Biochemist: The target is a 4-fold beta flower protein from Eubacteriales.

Target sequence: MTTYFYDQKSGNPVCYSSNAKDYYTMNGVAYAYVKNGYWYSYKDNSWIGWQKDNWLYDSNGNPLYFTEKR

Starting antibody Fv: VH: QVQLQESGPGLVKPSETLSLTCTVSGGSIINYLWSWIRQPPGKGLEWIGYIYDDGSTKYNPSLKSRVTISVDTSKKQFSLKLSSVTAADTAVYYCARLVEPPKGYYLAIWGQGTMVTVSS VL: QSALTQPASVSGSPGQSITISCTGTSSNIGGDNLVSWYQQHPGKAPKFMIYDEGMRRSGVSNRFSGSKSGNTASLTISGLQAEDEADYYCSSDDGDIPAAFGGGTKLTVL

Structure prediction before any mutation:
């Protein structure tokens, strides 16, 4: 099953995953990996944010991306 | 970008009520926890309490009998009232956004702080 | 009294590594509660830097890292620089206090 996360403002898909652990940009580039709901950049292992329910939040607590409920 | 700014009187008389307001700009006040923290001169940080935008609160047990935190979502403001103040309440007061990730809490965004002196 | 214990001060020379400890109890750090770290320069508001071990905020140098073992969390600063001179606070959820702070550590760069 493919999971998509969408930009809050535009509603456009930003990244996807088939395993909910490794996320790719819509061009297929490795974007982020997830550990216990915490998201990290594949580029430099920096902390992107944290997921709670169907939302990804940045380190300031601002919503970034959302996914559809299951 | 979200910014927080404390405002209120810098001088309060003993036994009176300290009253401060935090104005949130550049973002939403809805769906967040909003917190007050204080720091006496030359000393450490002390968490006072938080409020959620639905008005629910939690207070530090050491201050609970004297603290009221409120929110006005239409003005994008939340406030602190601390009653029956003494010289021990002299401190810099900060407002902050308290973030609740899957586990625990952290104070992500802080105001600049405002000094409140309790003196006759 | 603080629920979390930090040394009052630490010091190091430019280029060295230093570690600031934050020791709690089973009601907070020892109960697997996560620790947040804050940097405060003189006259400034505290700045959130790191949550837990690897959640370093964007814009914070990779010279800063967090770790935890048992009841103790640690903030390590490698390649110490003059601008690192500040007060550092740890914080953890302590049941009735969601953000219970340590007493703070003054870092002096010699």
């Amino acid at each position: 099953m493919t999971t998509y996360f969408y930009d809050q403002k535009s509603g456009n898909p930003v990244c996807y995953s088939s395993n909910a652990k490794d996320y790719y940009t819509m061009n297929g580039v490795a974007y982020a990996y997830v550990k216990n709901g915490y998201w990290y950049s594949y580029k430099d292992n920096s902390w992107i944010g944290w997921q709670k329910d169907n939302w990804l939040y940045d380190s300031n607590g601002n919503p970034l991306y959302f996914t559809e409920k299951r | 970008q979200v910014q927080l700014q404390e405002s209120g009187p810098g001088l309060v008389k003993p036994s009176e009520t300290l009253s401060l307001t935090c104005t949130v700009s550049g973002g939403s006040i809805i769906n967040y926890l909003w917190s007050w923290i204080r720091q006496p001169p030359g000393k450490g940080l002390e968490w006072i309490g938080y409020i959620y935008d639905d008005g629910s609160t939690k207070y530090n047990p050491s201050l609970k009998s004297r603290v009221t935190i409120s929110v006005d979502t239409s003005k994008k403001q939340f406030s602190l009232k601390l009653s029956s103040v003494t010289a021990a309440d002299t401190a810099v007061y900060y407002c902050a956004r308290l973030v609740e990730p899957p586990k625990g809490y952290y104070l992500a965004i802080w105001g600049q702080g405002t000094m409140v002196t309790v003196s006759s | 009294q603080s629920a979390l214990t930090q040394p009052a001060s630490v010091s190091g020379s430019p280029g060295q590594s230093i570690t600031i400890s934050c020791t709690g109890t089973s009601s907070n750090i020892g109960g697997d509660n996560l620790v947040s770290w804050y940097q405060q320069h003189p006259g400034k508001a505290p700045k959130f830097m790191i949550y837990d071990e690897g959640m370093r905020r964007s814009g914070v140098s990779n010279r800063f890292s967090g770790s935890k073992s048992g009841n103790t969390a640690s903030l390590t600063i490698s390649g110490l620089q003059a601008e690192d001179e500040a007060d550092y606070y740890c914080s953890s959820d302590d049941g009735d206090i969601p953000a219970a702070f340590g007493g703070g550590t003054k870092l002096t760069v010699l």

Structural biologist: Every structure and binding outcome here comes from calculation, not experiment.

Biochemist: Numbering each chain sequentially, with H: and L: for the antibody's heavy and light chains and no prefix for the target, what does H:P101M/L:M55F do?

Structural biologist: Predicted binding is greatly reduced. In the starting design, H:P101 in CDR-H3 rests against Y38 and W50, while L:M55 in CDR-L2 lies against Y38, Y40 and W47. Both substitutions put larger side chains at this aromatic patch, but the variant cannot be placed reliably on the target, and neither can be blamed alone. The starting design remains the parent.

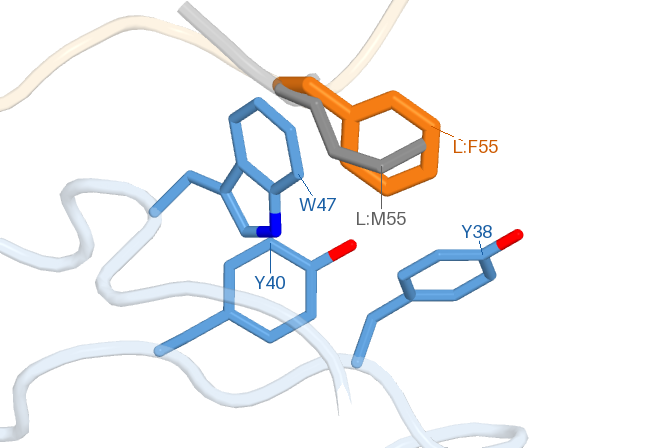
L:M55F is shown with the old side chain gray, the new one orange, and target residues Y38, Y40 and W47 blue. Dashes in these pictures mark polar contacts in a single prediction; the discussion ignores those that don't recur across predictions.

Biochemist: How does H:Y32P/H:I109P fare?

Structural biologist: It ranks far worse and is dropped. H:Y32 in CDR-H1 normally hydrogen-bonds to the backbone of G61, and H:I109 in CDR-H3 leans on N60. Proline lacks tyrosine's hydroxyl and restricts the backbone, so either substitution might disturb the hold on that target loop. There is no dependable model of the new contacts.

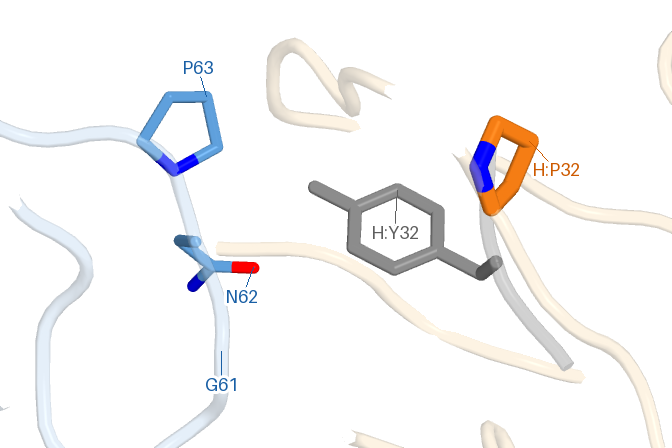
H:Y32P is shown with target residues G61, N62 and P63.

Biochemist: What about H:K103I/L:L34M?

Structural biologist: Predicted binding is essentially unchanged, so the parent stays. H:103 in CDR-H3 only grazes Y38 with either side chain, while methionine at L:34 in CDR-L1 turns a marginal contact with Y38 into closer packing. Elsewhere, L:R56 gains hydrogen bonds to the backbones of D44 and W47, and L:R57 meets W47, but H:E100 loses its salt bridge to K52. The gains and the loss may offset each other.

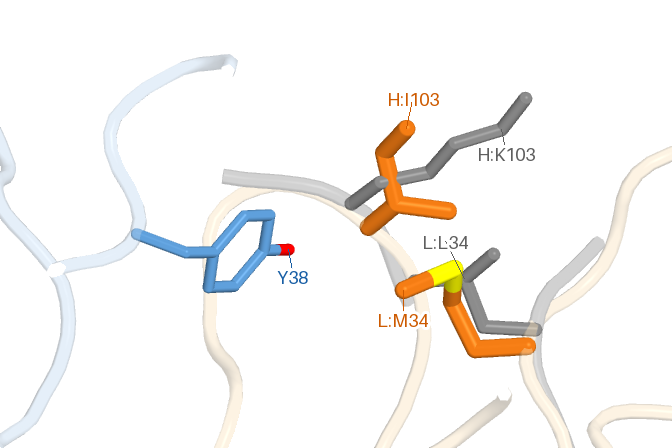
H:K103I/L:L34M is shown with target residue Y38.

Biochemist: The next round brings L:S58G. What happens?

Structural biologist: Predicted binding is improved, and this becomes the parent. The CDR-L2 serine has no stable target contact, and glycine only brushes S46 and W47. The larger change is at nearby L:R56, which now lies against S46, hydrogen-bonds to the backbone of D44 and pairs backbone to backbone with W47. Glycine's flexibility plausibly lets the loop settle there. The gain comes despite losing the H:E100 salt bridge to K52 and the packing of H:P102 against Y38.

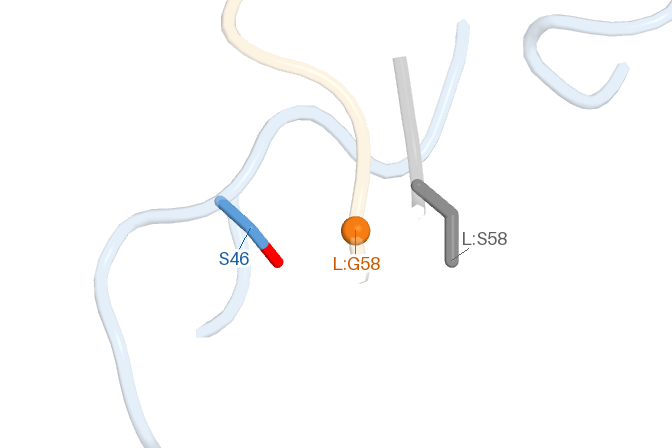
L:S58G is shown with target residue S46.

Biochemist: What does H:I109P do as a single substitution?

Structural biologist: Computed binding goes down sharply, so isoleucine stays. It sits against N60, which proline hardly reaches. Proline also removes a backbone NH and may distort the base of CDR-H3. This substitution is damaging by itself, though that does not clear its earlier partner, H:Y32P.

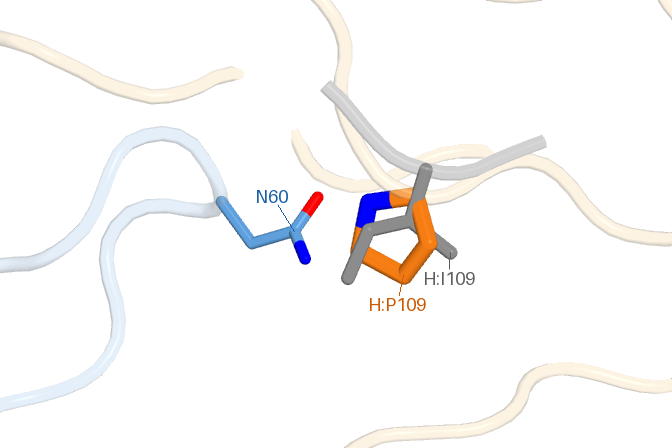
H:I109P is shown with target residue N60.

Biochemist: And H:P102L/H:K103T, in the same loop?

Structural biologist: The pair ranks better and is carried forward. In the parent, H:P102 rests on W50, whereas leucine spans G37, Y38 and W50. Threonine at H:103 stays at the fringe of Y38, like lysine. Meanwhile, H:Y106 loses its hydrogen bond to W50, and packing loosens between L:Y51 and W47 and between L:R57 and S59. Leucine's broader nonpolar contact is a plausible source of the gain, but the substitutions are not separated.

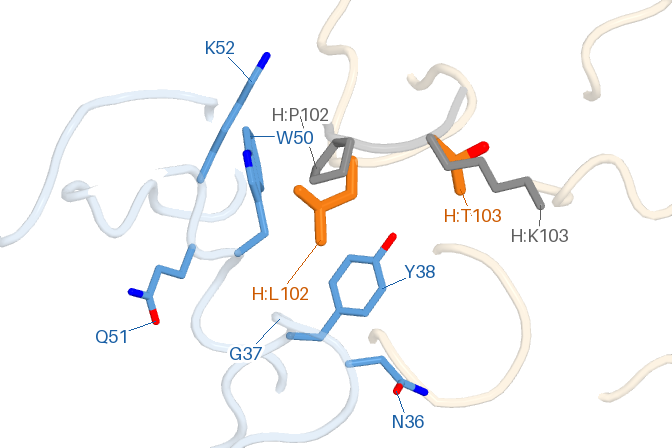
H:P102L/H:K103T is shown with target residues including G37, Y38 and W50.

Biochemist: How does L:M55W compare with this parent?

Structural biologist: It is strongly disfavored by the calculation and is set aside. Tryptophan touches Y38, Y40 and W47 as methionine does, and even adds a hydrogen bond to Y40. L:Y51 regains its packing against W47, while L:R57 loses a hydrogen bond to S59. Those contacts hardly explain so large a drop. Perhaps a slim, flexible methionine fits among the target's rings more easily than a rigid indole.

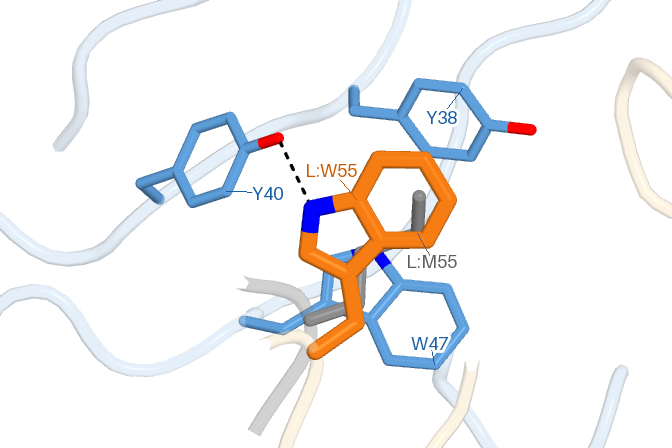
L:M55W is shown with target residues Y38, Y40 and W47.

Biochemist: What comes of H:P101V/H:L102F?

Structural biologist: Predicted binding is much reduced, and the parent stands. Valine keeps proline's contact with W50 and adds Y38. Phenylalanine keeps Y38 and W50 but gives up G37, and L:Y51 again settles against W47. Losing proline may loosen CDR-H3, or the larger ring may fit poorly; this round cannot tell which.

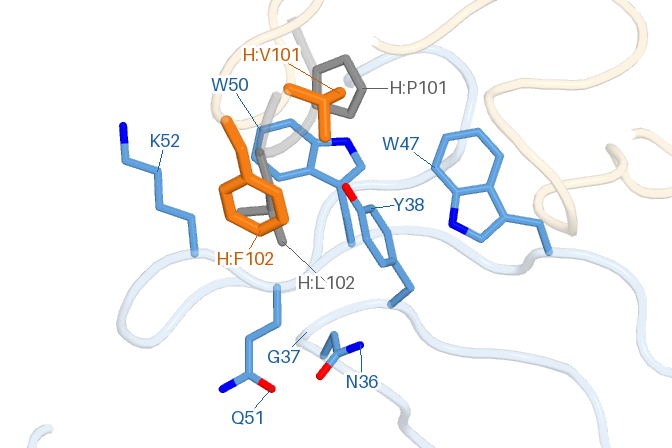
H:P101V/H:L102F is shown with target residues including G37, Y38, W47 and W50.

Biochemist: What about H:L102D?

Structural biologist: That ranks far worse, so leucine is kept. Its packing across G37, Y38 and W50 shrinks to a glancing contact between aspartate and Y38, and renewed packing of L:Y51 against W47 does not compensate. A short, charged side chain is costly to remove from water and probably covers these aromatic surfaces poorly.

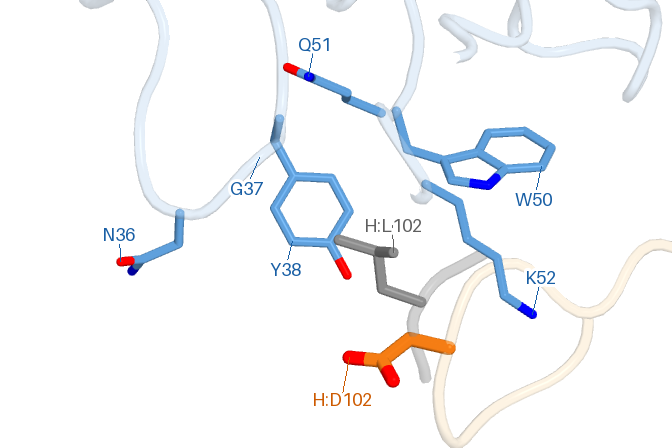
H:L102D is shown with target residues including G37, Y38 and W50.

Biochemist: Back in CDR-L2, what does L:R56W do?

Structural biologist: Computed binding goes down steeply, and arginine stays. Tryptophan preserves the backbone pairing with W47 and the contact with S46, and also reaches N45, while the H:L102 backbone gains a hydrogen bond to Y38. However, the hydrogen bond to the backbone of D44 disappears. This target loop seems to suit a long, flexible hydrogen-bond donor more than a bulky ring.

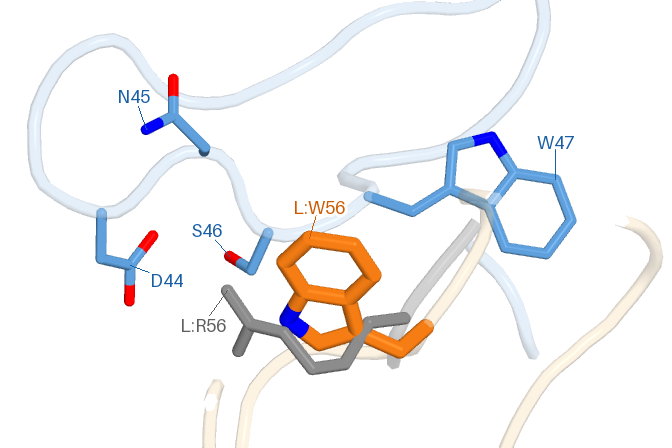
L:R56W is shown with target residues D44, N45, S46 and W47.

Biochemist: How does the round with H:E100V/L:Y51L turn out?

Structural biologist: Predicted binding is reduced, and neither substitution is kept. H:100 in CDR-H3 only skims W50 before and after, as framework position L:51 does W47. The H:E100 salt bridge is already absent from the parent, and the H:T103 backbone actually gains a hydrogen bond to Y38. The contacts leave the decline unexplained.

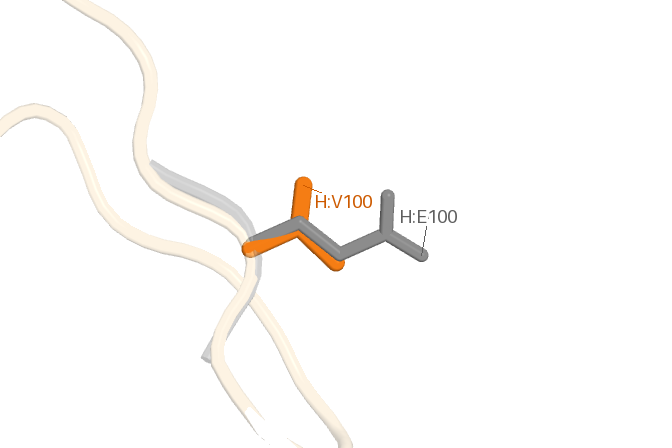
H:E100V is shown with no target residue close enough to be drawn.

Biochemist: And H:A108T?

Structural biologist: The calculation strongly disfavors it, so alanine remains. This CDR-H3 residue sits against N60, and threonine keeps that contact while adding a hydrogen bond to the N60 backbone. Hydrogen bonds also appear between H:E100 and K52, H:Y106 and W50, and L:G58 and S59. Yet packing is lost between H:V99 and G61, H:L102 and W50, and H:Y106 and S59. The branched side chain may shift the loop, costing more in fit than the hydrogen bonds return.

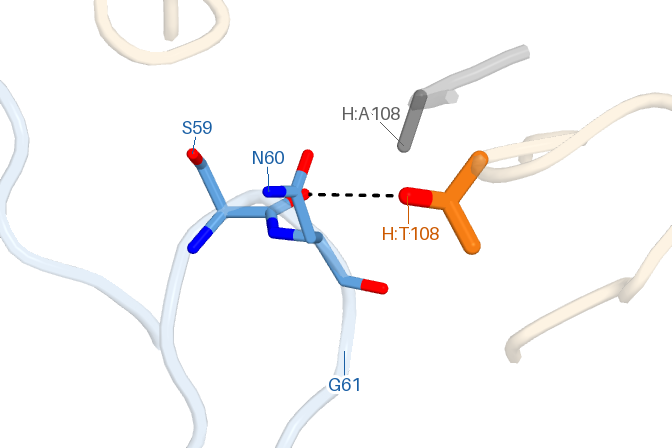
H:A108T is shown with target residues S59, N60 and G61.

Biochemist: What happens with H:L33Y/L:Y51F?

Structural biologist: Computed binding goes up, making this the new parent. H:33 in CDR-H1 has no lasting target contact as leucine or tyrosine. At L:51, phenylalanine keeps the ring, drops the hydroxyl and remains at the margin of W47. The contacts do not account for the gain. An indirect effect on loop support is possible, but neither substitution can take the credit alone.

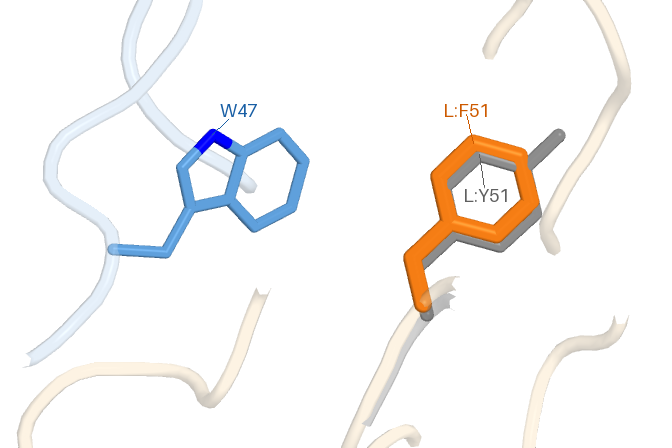
L:Y51F is shown with target residue W47.

Biochemist: What does L:M55F do by itself on this parent?

Structural biologist: It ranks far worse, and methionine is retained. Phenylalanine still meets Y38, Y40 and W47, but L:R57 loses its hydrogen bond to S59, just as with tryptophan. The shared pattern suggests that a rigid ring here nudges CDR-L2 out of position, whereas methionine can adapt to the available space.

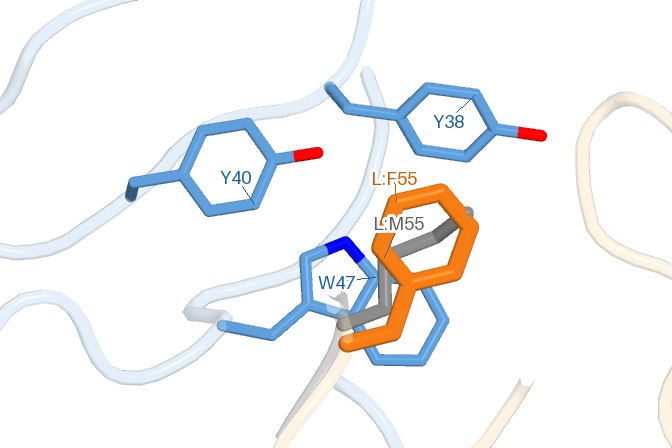
L:M55F is shown with target residues Y38, Y40 and W47.

Biochemist: How does H:L102H fare?

Structural biologist: Predicted binding is reduced, so the parent is kept. Histidine covers G37, Y38 and W50 as leucine does, and adds hydrogen bonds to the backbones of G37 and Q51. These may not repay the cost of taking a polar ring out of water. Keeping the packing could explain why the setback is milder than with aspartate.

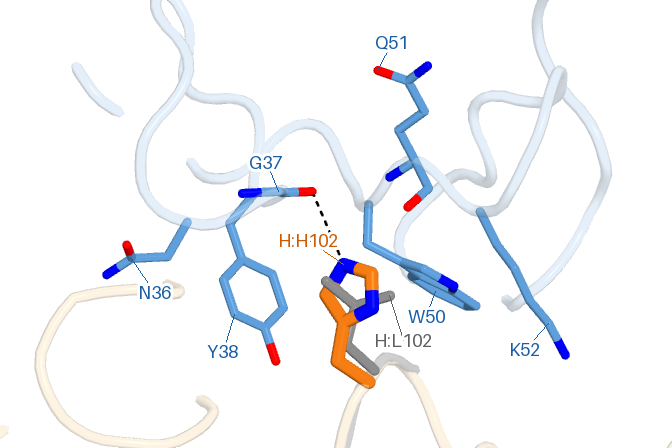
H:L102H is shown with target residues including G37, Y38, W50 and Q51.

Biochemist: Which design ranks best overall?

Structural biologist: The one carrying L:S58G, H:P102L/H:K103T and H:L33Y/L:Y51F. It ranks far better than the starting design, and its interface is predicted with confidence.

Final sequences: VH: QVQLQESGPGLVKPSETLSLTCTVSGGSIINYYWSWIRQPPGKGLEWIGYIYDDGSTKYNPSLKSRVTISVDTSKKQFSLKLSSVTAADTAVYYCARLVEPLTGYYLAIWGQGTMVTVSS VL: QSALTQPASVSGSPGQSITISCTGTSSNIGGDNLVSWYQQHPGKAPKFMIFDEGMRRGGVSNRFSGSKSGNTASLTISGLQAEDEADYYCSSDDGDIPAAFGGGTKLTVL

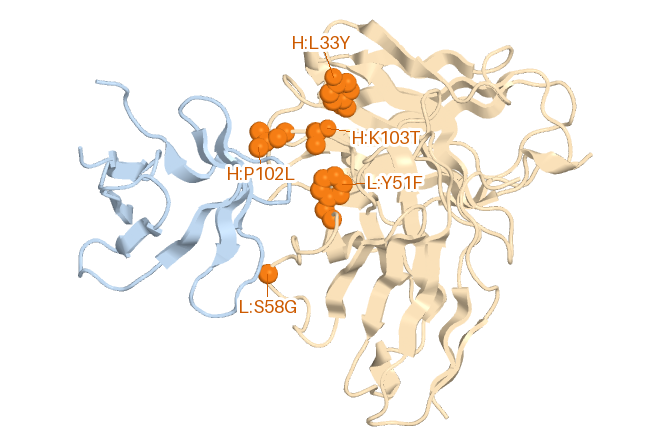
The whole final complex is shown with the target pale blue, the binder pale orange, and side chains that differ from the start as orange spheres.

Biochemist: So what does this target want from a binder?

Structural biologist: The predictions favor well-fitted nonpolar side chains over its aromatic patch. Flexible L:M55 meets Y38, Y40 and W47, and aliphatic H:L102 covers G37, Y38 and W50. H:V99 and H:P101 also rest on W50, while the rings of H:Y106 and L:F48 lie against W47.

Along the target's loops, they favor hydrogen bonds, often to the backbone. H:Y32 bonds to G61, H:R97 to N60 and N62, H:Y106 to S59, L:R57 to S59 and N60, and L:R56 to D44 and W47, apparently helped by glycine at L:58. Against N60, they prefer a small alanine at H:108 and isoleucine at H:109. H:Y33 and L:F51 are favored as a pair, for unclear reasons.

They disfavor aromatic rings at L:55, tryptophan at L:56, aspartate or histidine at H:102, threonine at H:108 and proline at H:109. An extra hydrogen bond is not enough to justify a substitution here: at L:55, H:102 and H:108, the calculation prefers the nonpolar residue that goes without it.